Engineer: The target is a phage envelope protein from the Chryseobacterium group.

Target sequence: MKFTSEQIHEAQTESGNIFPVLIRQLKLLGVVNFITFVTDGHTDYFDDEKESITSEATHDLLISENTNAEKFLERLKLHQNGGTNFQTFCQDCAENGIDCWIVDLQKMTCTYYDKSGKEILVEKIPTVPL

Starting nanobody, numbered sequentially: QVQLQESGGGLVQAGGSLRLSCAASGRTDSIKSMGWFRQAPGKEREFVAAISRKRGYTYDADSVKGRFAISRDNAKNTVYLQMNSLKPEDTAVYYCAAGSYGDGFGWYGPPDYWGQGTQVTVSS

This is the structural model for those sequences.
């Protein structure tokens, strides 16, 4: 395993939640992707050998069986513009059928999935020269 | 419980320089990062620069990269934005912002605290 839970937590703290800085710190640790699960908010961080560590759960939500991609996109835009916090965004995801999202640090994409594993949205993450 | 006070705005000719300051007061121990946004008339507020409190890591928007430099003085709970080679396009109200850190932060989390803004006007 190329990193520990303590190193992930330190990267989050040292980056001050400045997302492009966090991404740089995670890449330096050897993280190649991470998956956040909406139902409880935990994140699995993966290295290039498919080994992972898991963060702690923060909540407990039921994911809707009915995907509403249109409403999800509306709530995603609101969140990205600063209108909701992480917990509210997770509730929005759950109510609209989003099960998880995967941040791929090699492709610099974020992909949102429903409970069946169907891609609902793929977004490009802005690259940053840090 | 955090208050942010900007200073240093004003009128400057294109090619000139200004230095903005933002002092934080109140419950500043919760602040994990500070930064600057700007808003020109009729436009959406846009990110300018941010600095992390603990290690001083910085991130600058492409539109200001190489011209603006963010820095900090943790003892004074203050951040600075050095703005060089100013252009008329930099004319805006500049807002200081501060983020507190929470577990499970996702995508471009919103800053928790905002100043009232300071006007920067760059004449040609």
């Amino acid at each position: 395993m190329k990193f520990t839970s303590e190193q992930i937590h330190e990267a989050q703290t040292e980056s001050g939640n400045i997302f492009p800085v966090l991404i740089r710190q995670l890449k330096l640790l050897g993280v190649v992707n991470f998956i956040t699960f909406v139902t409880d908010g935990h994140t699995d961080y993966f290295d290039d050998e498919k080994e992972s560590i898991t963060s702690e759960a923060t909540h407990d939500l039921l994911i809707s069986e009915n995907t509403n991609a249109e409403k999800f996109l509306e709530r995603l835009k609101l969140h990205q513009n600063g209108g909701t916090n992480f917990q509210t965004f997770c509730q929005d995801c759950a109510e609209n059928g989003i099960d998880c999202w995967i941040v791929d640090l090699q492709k610099m994409t974020c992909t949102y999935y429903d409970k069946s594993g169907k891609e609902i949205l793929v977004e490009k993450i802005p690259t940053v020269p840090l | 419980q955090v208050q942010l006070q900007e200073s240093g705005g004003g009128l400057v000719q294109a090619g000139g320089s200004l230095r903005l300051s933002c002092a934080a007061s109140g419950r500043t121990d919760s602040i994990k990062s500070m930064g600057w946004f700007r808003q020109a008339p009729g436009k959406e507020r846009e990110f300018v620069a941010a600095i992390s409190r603990k290690r001083g890591y910085t991130y600058d928007a492409d539109s200001v990269k190489g011209r603006f430099a963010i820095s900090r003085d943790n003892a004074k709970n203050t951040v600075y934005l050095q703005m060089n080679s100013l252009k008329p396009e930099d004319t805006a109200v500049y807002y200081c912002a501060a983020g507190s850190y929470g577990d499970g932060f996702g995508w471009y989390g919103p800053p928790d605290y905002w100043g009232q803004g300071t006007q920067v006007t760059v004449s040609s």

Analyst: All structures and binding effects here are computed estimates, untested by experiment.

Engineer: The first mutant changes the binder's CDR2: A to V at position 50 and Y to R at position 57. A50 rests against target I18, and Y57 against target E14, V21 and Q25. Is this a predicted improvement or regression over the starting reference?

Analyst: A large regression, with no reliable pose. Crowding at I18 or losing the aromatic ring could each contribute.

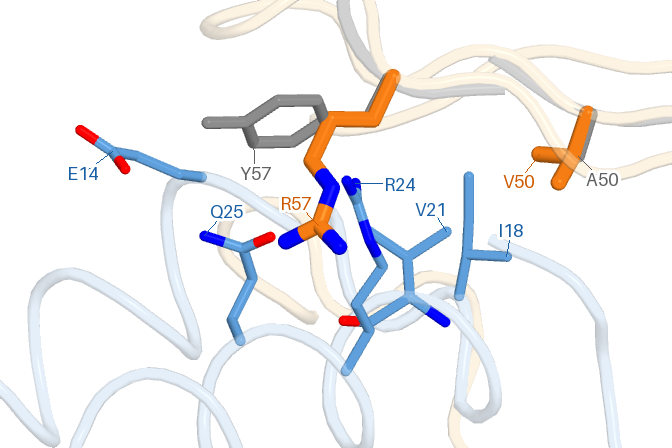
A to V at 50 and Y to R at 57, overlaid on the earlier pose near target I18, E14 and V21, with old side chains gray, new ones orange and target residues blue. Throughout, dashed lines are the polar contacts of just the one model drawn; the text goes by what most predictions agree on, which may be fewer bonds.

Engineer: Next, in CDR3, G to K at position 106 and Y to F at position 108. G106 grazes target F19, and Y108 lies against target P20. Would you predict stronger or weaker binding?

Analyst: Neither; it is comparable, so the reference stays. K106 reaches target H79 and N85, and F108 meets target Q80, apparently an even exchange.

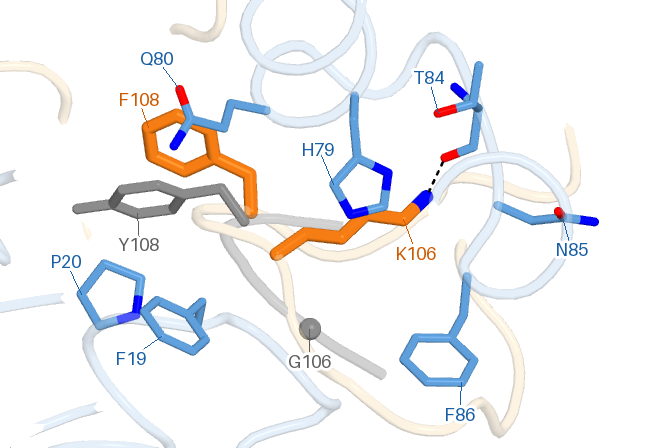
G to K at 106 and Y to F at 108, with target F19, P20, H79, Q80 and N85.

Engineer: Take Y to V at position 57 and Y to M at position 59. Y57 covers target E14, V21 and Q25, and Y59 covers target P20 and V128. Is predicted binding preserved, improved or reduced?

Analyst: Sharply reduced, and the placement is uncertain. This largely nonpolar patch may need broad rings, though the mutations aren't separated.

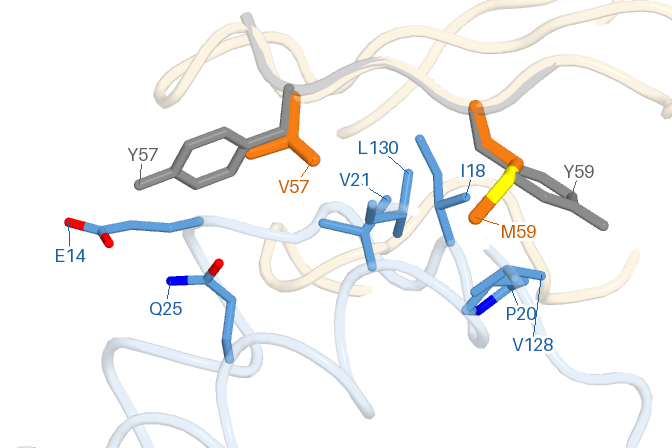
Y to V at 57 and Y to M at 59, overlaid on the earlier pose near target P20, V21 and V128.

Engineer: Do A to G at position 50 and Y to I at position 101 make a better predicted binder? A50 touches target I18, and Y101 target Q12 and T13.

Analyst: No, a much worse one, without a trustworthy pose. Glycine removes the methyl group facing I18, but either mutation could be responsible.

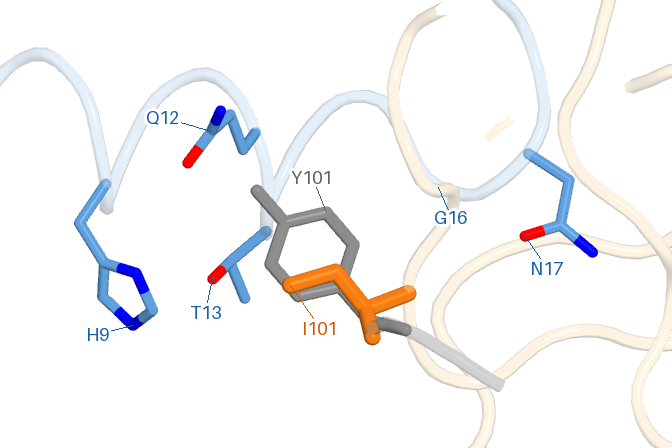
Y to I at 101, with target Q12 and T13.

Engineer: Now S to T at position 52 and Y to N at position 101. S52 hydrogen-bonds to target E14's backbone and contacts target S15; Y101 sits on target Q12 and T13. Predicted improvement or regression?

Analyst: A regression, with the pose unresolved. Threonine keeps a hydroxyl, but its extra methyl may fit poorly. N101 could also contribute.

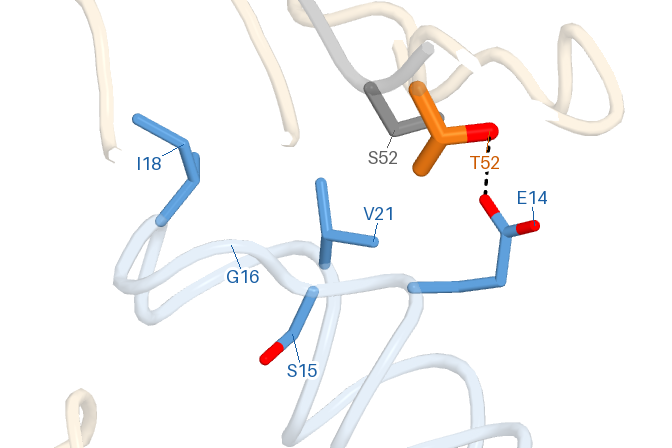
S to T at 52, with target E14 and S15.

Engineer: What about I to M at position 51 and S to R at position 52? I51 only brushes target I18, while S52 bonds to target E14. Stronger or weaker in the model?

Analyst: Much weaker, and no dependable complex emerges. Arginine is plausibly too long for a site so close to the target's backbone.

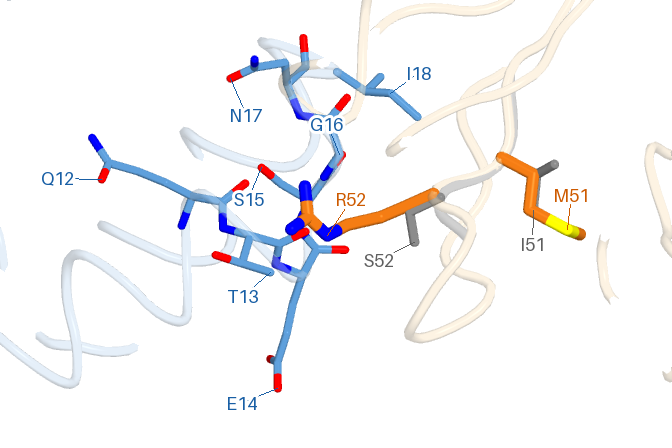
I to M at 51 and S to R at 52, overlaid on the earlier pose near target E14, S15 and I18.

Engineer: Consider S to Y at position 52 and Y to I at position 59, the residues meeting target E14 and S15, and target P20 and V128, respectively. Is computed binding preserved, improved or reduced?

Analyst: Greatly reduced, with no convincing pose. Moving bulk into the serine's site and taking a ring off P20 may both hurt.

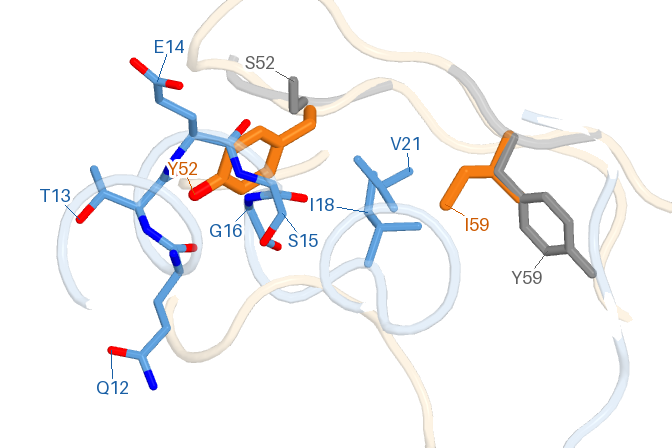
S to Y at 52 and Y to I at 59, overlaid on the earlier pose near target E14, S15 and V21.

Engineer: Pair S to Y at position 52 with S to N at position 33, in CDR1. S52 bonds to target E14; S33 bonds to target G16's backbone and contacts target I18. Is that a better predicted binder?

Analyst: No, far worse, and its position is unclear. Both serines probably suit this stretch because a short side chain can reach the backbone without crowding it.

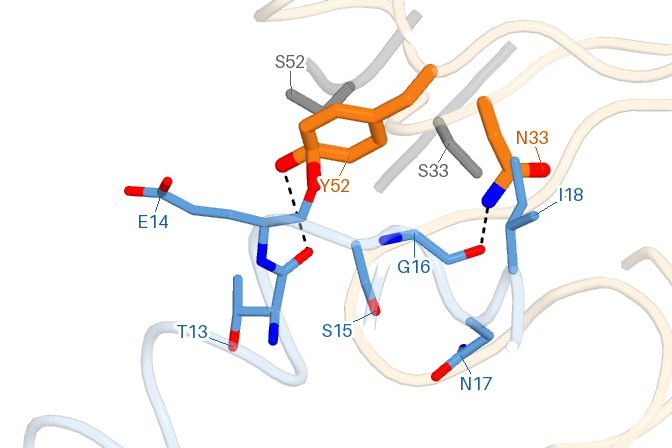
S to N at 33 and S to Y at 52, with target E14, G16 and I18.

Engineer: Now just Y to R at position 101, replacing the ring against target Q12 and T13. Predicted improvement or regression?

Analyst: Neither; it performs on par, and the reference is unchanged. R101 skims target N17 and F86, while binder P110 gains target T84. The ring seems dispensable, which shifts suspicion toward the partner mutations in the earlier pairs.

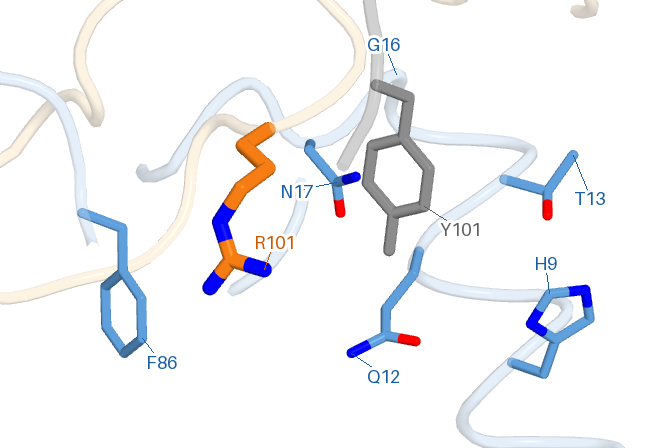
Y to R at 101, with target Q12, T13, N17 and F86.

Engineer: Next, R to K at position 55 and G to L at position 102. R55 forms a salt bridge with target E14, and G102 grazes target N17. Would you expect stronger or weaker binding?

Analyst: Stronger in the prediction, so this becomes the reference. K55 still contacts E14, without the salt bridge, and L102 lightly touches target G16, N17 and I18. The pose shifts: binder W107 leaves target Q80 and I125, and Y108 leaves target P20. These contacts don't explain the gain.

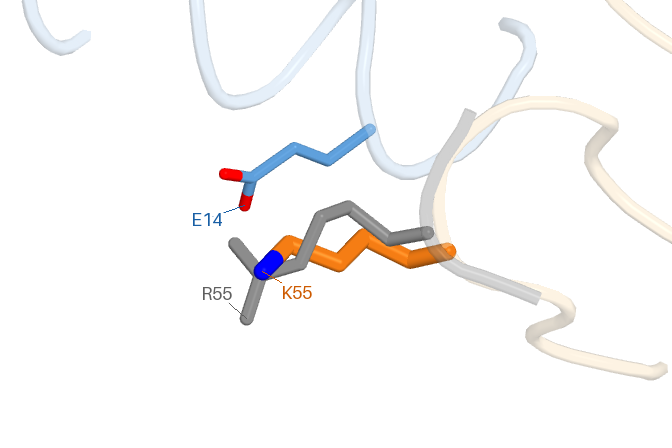
R to K at 55, with target E14.

Engineer: Then I to N at position 51 and Y to R at position 108. I51 brushes target I18, and Y108 now rests on target F19. Is modelled binding preserved, improved or reduced?

Analyst: Heavily reduced, although N51 still brushes I18, and R108 keeps F19 and adds a hydrogen bond involving backbone with target H79. Perhaps asparagine disturbs the nanobody's core, or a charge beside F19 is costly.

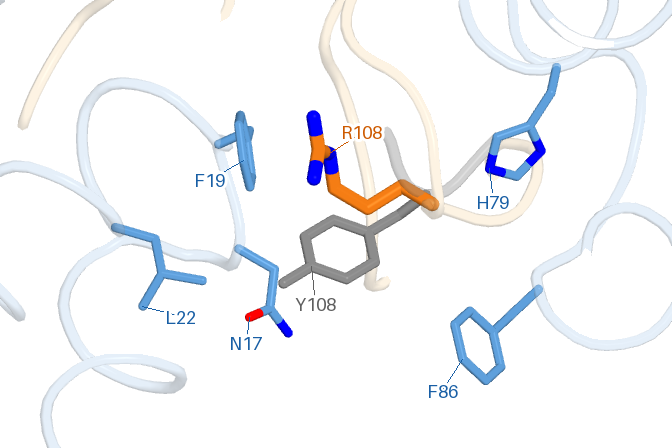
Y to R at 108, with target F19 and H79.

Engineer: Do S to I at position 52 and T to V at position 58 give a better predicted binder? S52 bonds to target E14, and T58 has only faint contact with target V21 and V128.

Analyst: No, a far worse one, lacking a credible pose. Isoleucine cannot make serine's side-chain hydrogen bond. Every replacement at 52 has accompanied a loss, though always alongside another mutation.

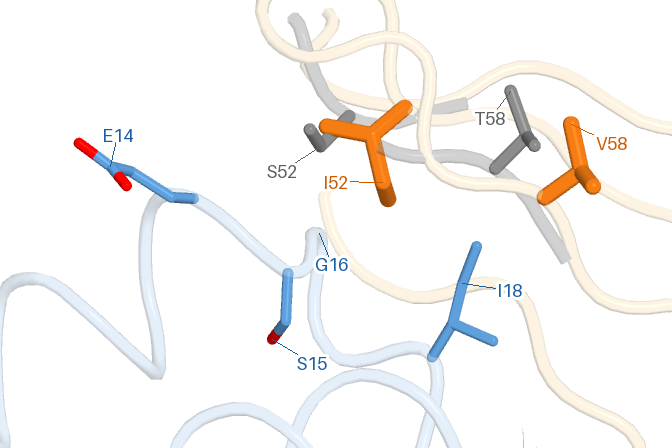
S to I at 52 and T to V at 58, with target E14, S15 and I18.

Engineer: Take A to V at position 50 alone, where alanine meets target I18. Predicted improvement or regression?

Analyst: A regression. V50 still meets I18, but binder Y101 loses target N17 and P110 loses target G82. The extra bulk may nudge CDR3 away.

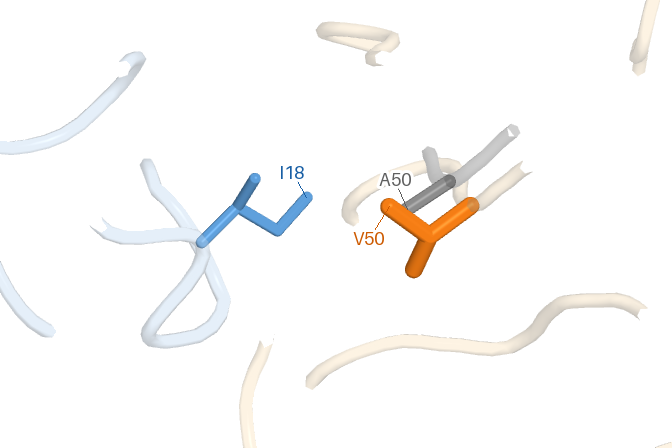
A to V at 50, with target I18.

Engineer: Now Y to T at position 101 and P to D at position 110. Y101 lies against target N17, and P110 against target G82, T84 and N85. Stronger or weaker, as computed?

Analyst: Stronger, and both are carried forward. T101 only skims N17, and D110 keeps N85. The pose shifts, bringing binder F37 onto target N81 and L102 onto target Q12 and T13, while K32 leaves target G16 and Y59 leaves target I18. That reseating may explain the gain, but neither mutation can take sole credit.

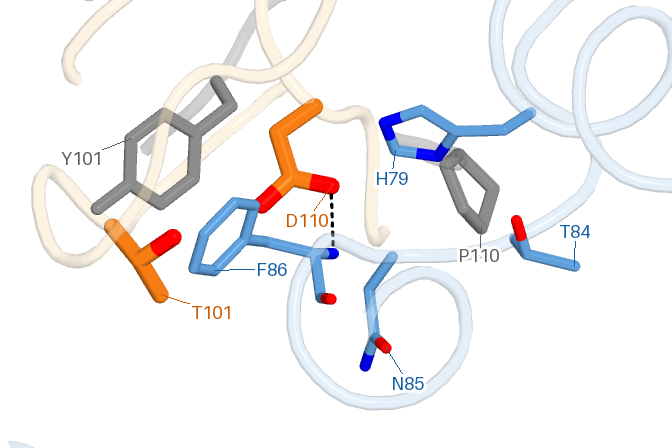
Y to T at 101 and P to D at 110, with the old binder overlaid on the new pose near target T84, N85 and F86.

Engineer: What of Y to M at position 108, where tyrosine now leans on target Q80? Is predicted binding preserved, improved or reduced?

Analyst: Greatly improved, making this the reference. M108 itself only grazes target N17 and I18. However, binder F47 and D103 gain backbone hydrogen bonds to target N81 and N17, respectively. W107 trades target F19 packing for P20, and L102 stops packing against N17. A flexible, uncharged side chain probably lets the loop settle in a way a ring doesn't.

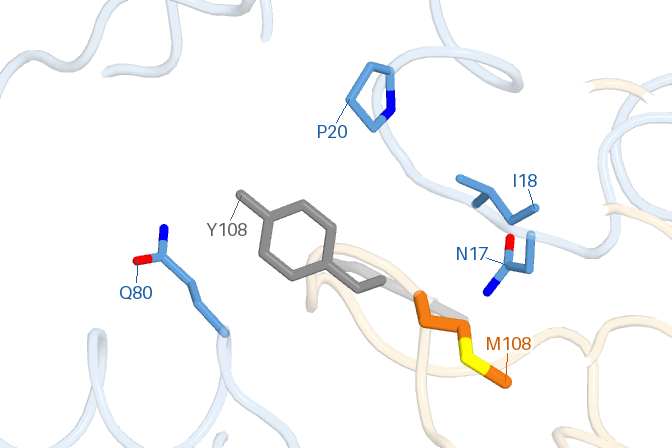
Y to M at 108, with target N17, I18, P20 and Q80.

Engineer: Do L to Y at position 102 and M to Y at position 108 make a better predicted binder? L102 contacts target Q12 and T13 and bonds through its backbone to target N17; M108 grazes N17 and I18.

Analyst: No, a much worse one. Y102 just brushes N17, and Y108 target F19 and Q80. Binder W107 regains F19, but D103 and G104 lose their bonds to N17, and F105 leaves target W101. The rings likely disrupt the loop's fit, consistent with the previous mutant.

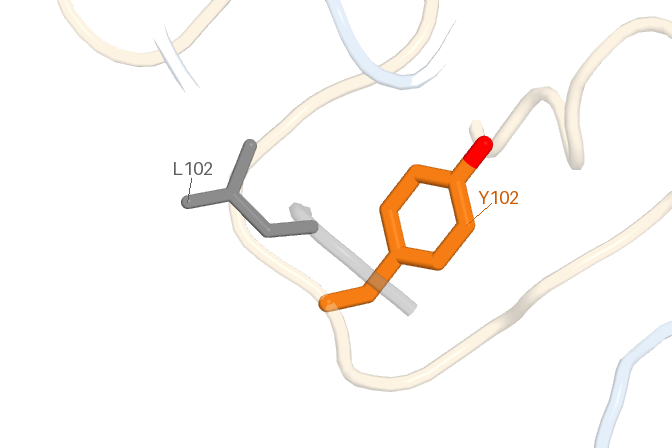
L to Y at 102, with the old binder overlaid on the new pose and no target residue close enough to draw.

Engineer: Which design is best overall?

Analyst: The one carrying K55, T101, L102, M108 and D110. It is predicted to bind far better than the start, with a confidently modelled interface.

Final sequence: QVQLQESGGGLVQAGGSLRLSCAASGRTDSIKSMGWFRQAPGKEREFVAAISRKKGYTYDADSVKGRFAISRDNAKNTVYLQMNSLKPEDTAVYYCAAGSTLDGFGWMGDPDYWGQGTQVTVSS

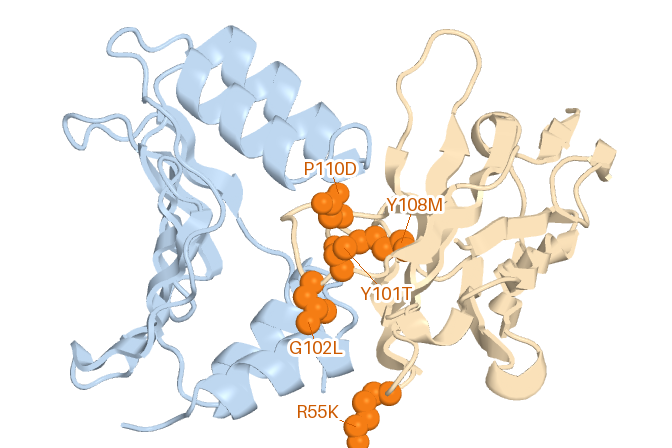
The final complex, with the target pale blue, the binder pale orange and changed side chains as orange spheres.

Engineer: What does this target want from a binder?

Analyst: The predictions favor small residues along target E14 to I18: binder S33 and S52 for backbone hydrogen bonds, and A50 against I18. They favor aromatics at binder 57 and 59, over target V21, P20 and V128, although that evidence comes from paired mutations.

In CDR3, the binder's backbone at 102 to 104 and 109 holds target N17. Binder F105 sits among target F19, F34, F86 and W101, and W107 against target P20, Q80 and P126; neither is varied here. Binder D110 bonds to target F86's backbone, while framework F37 and F47 meet target N81.

The models prefer flexible methionine at binder 108, and need neither a ring at 101 nor the salt bridge from 55. They argue against enlarging 50 or 52, stripping the CDR2 rings, or restoring tyrosine at 108 once the loop has settled.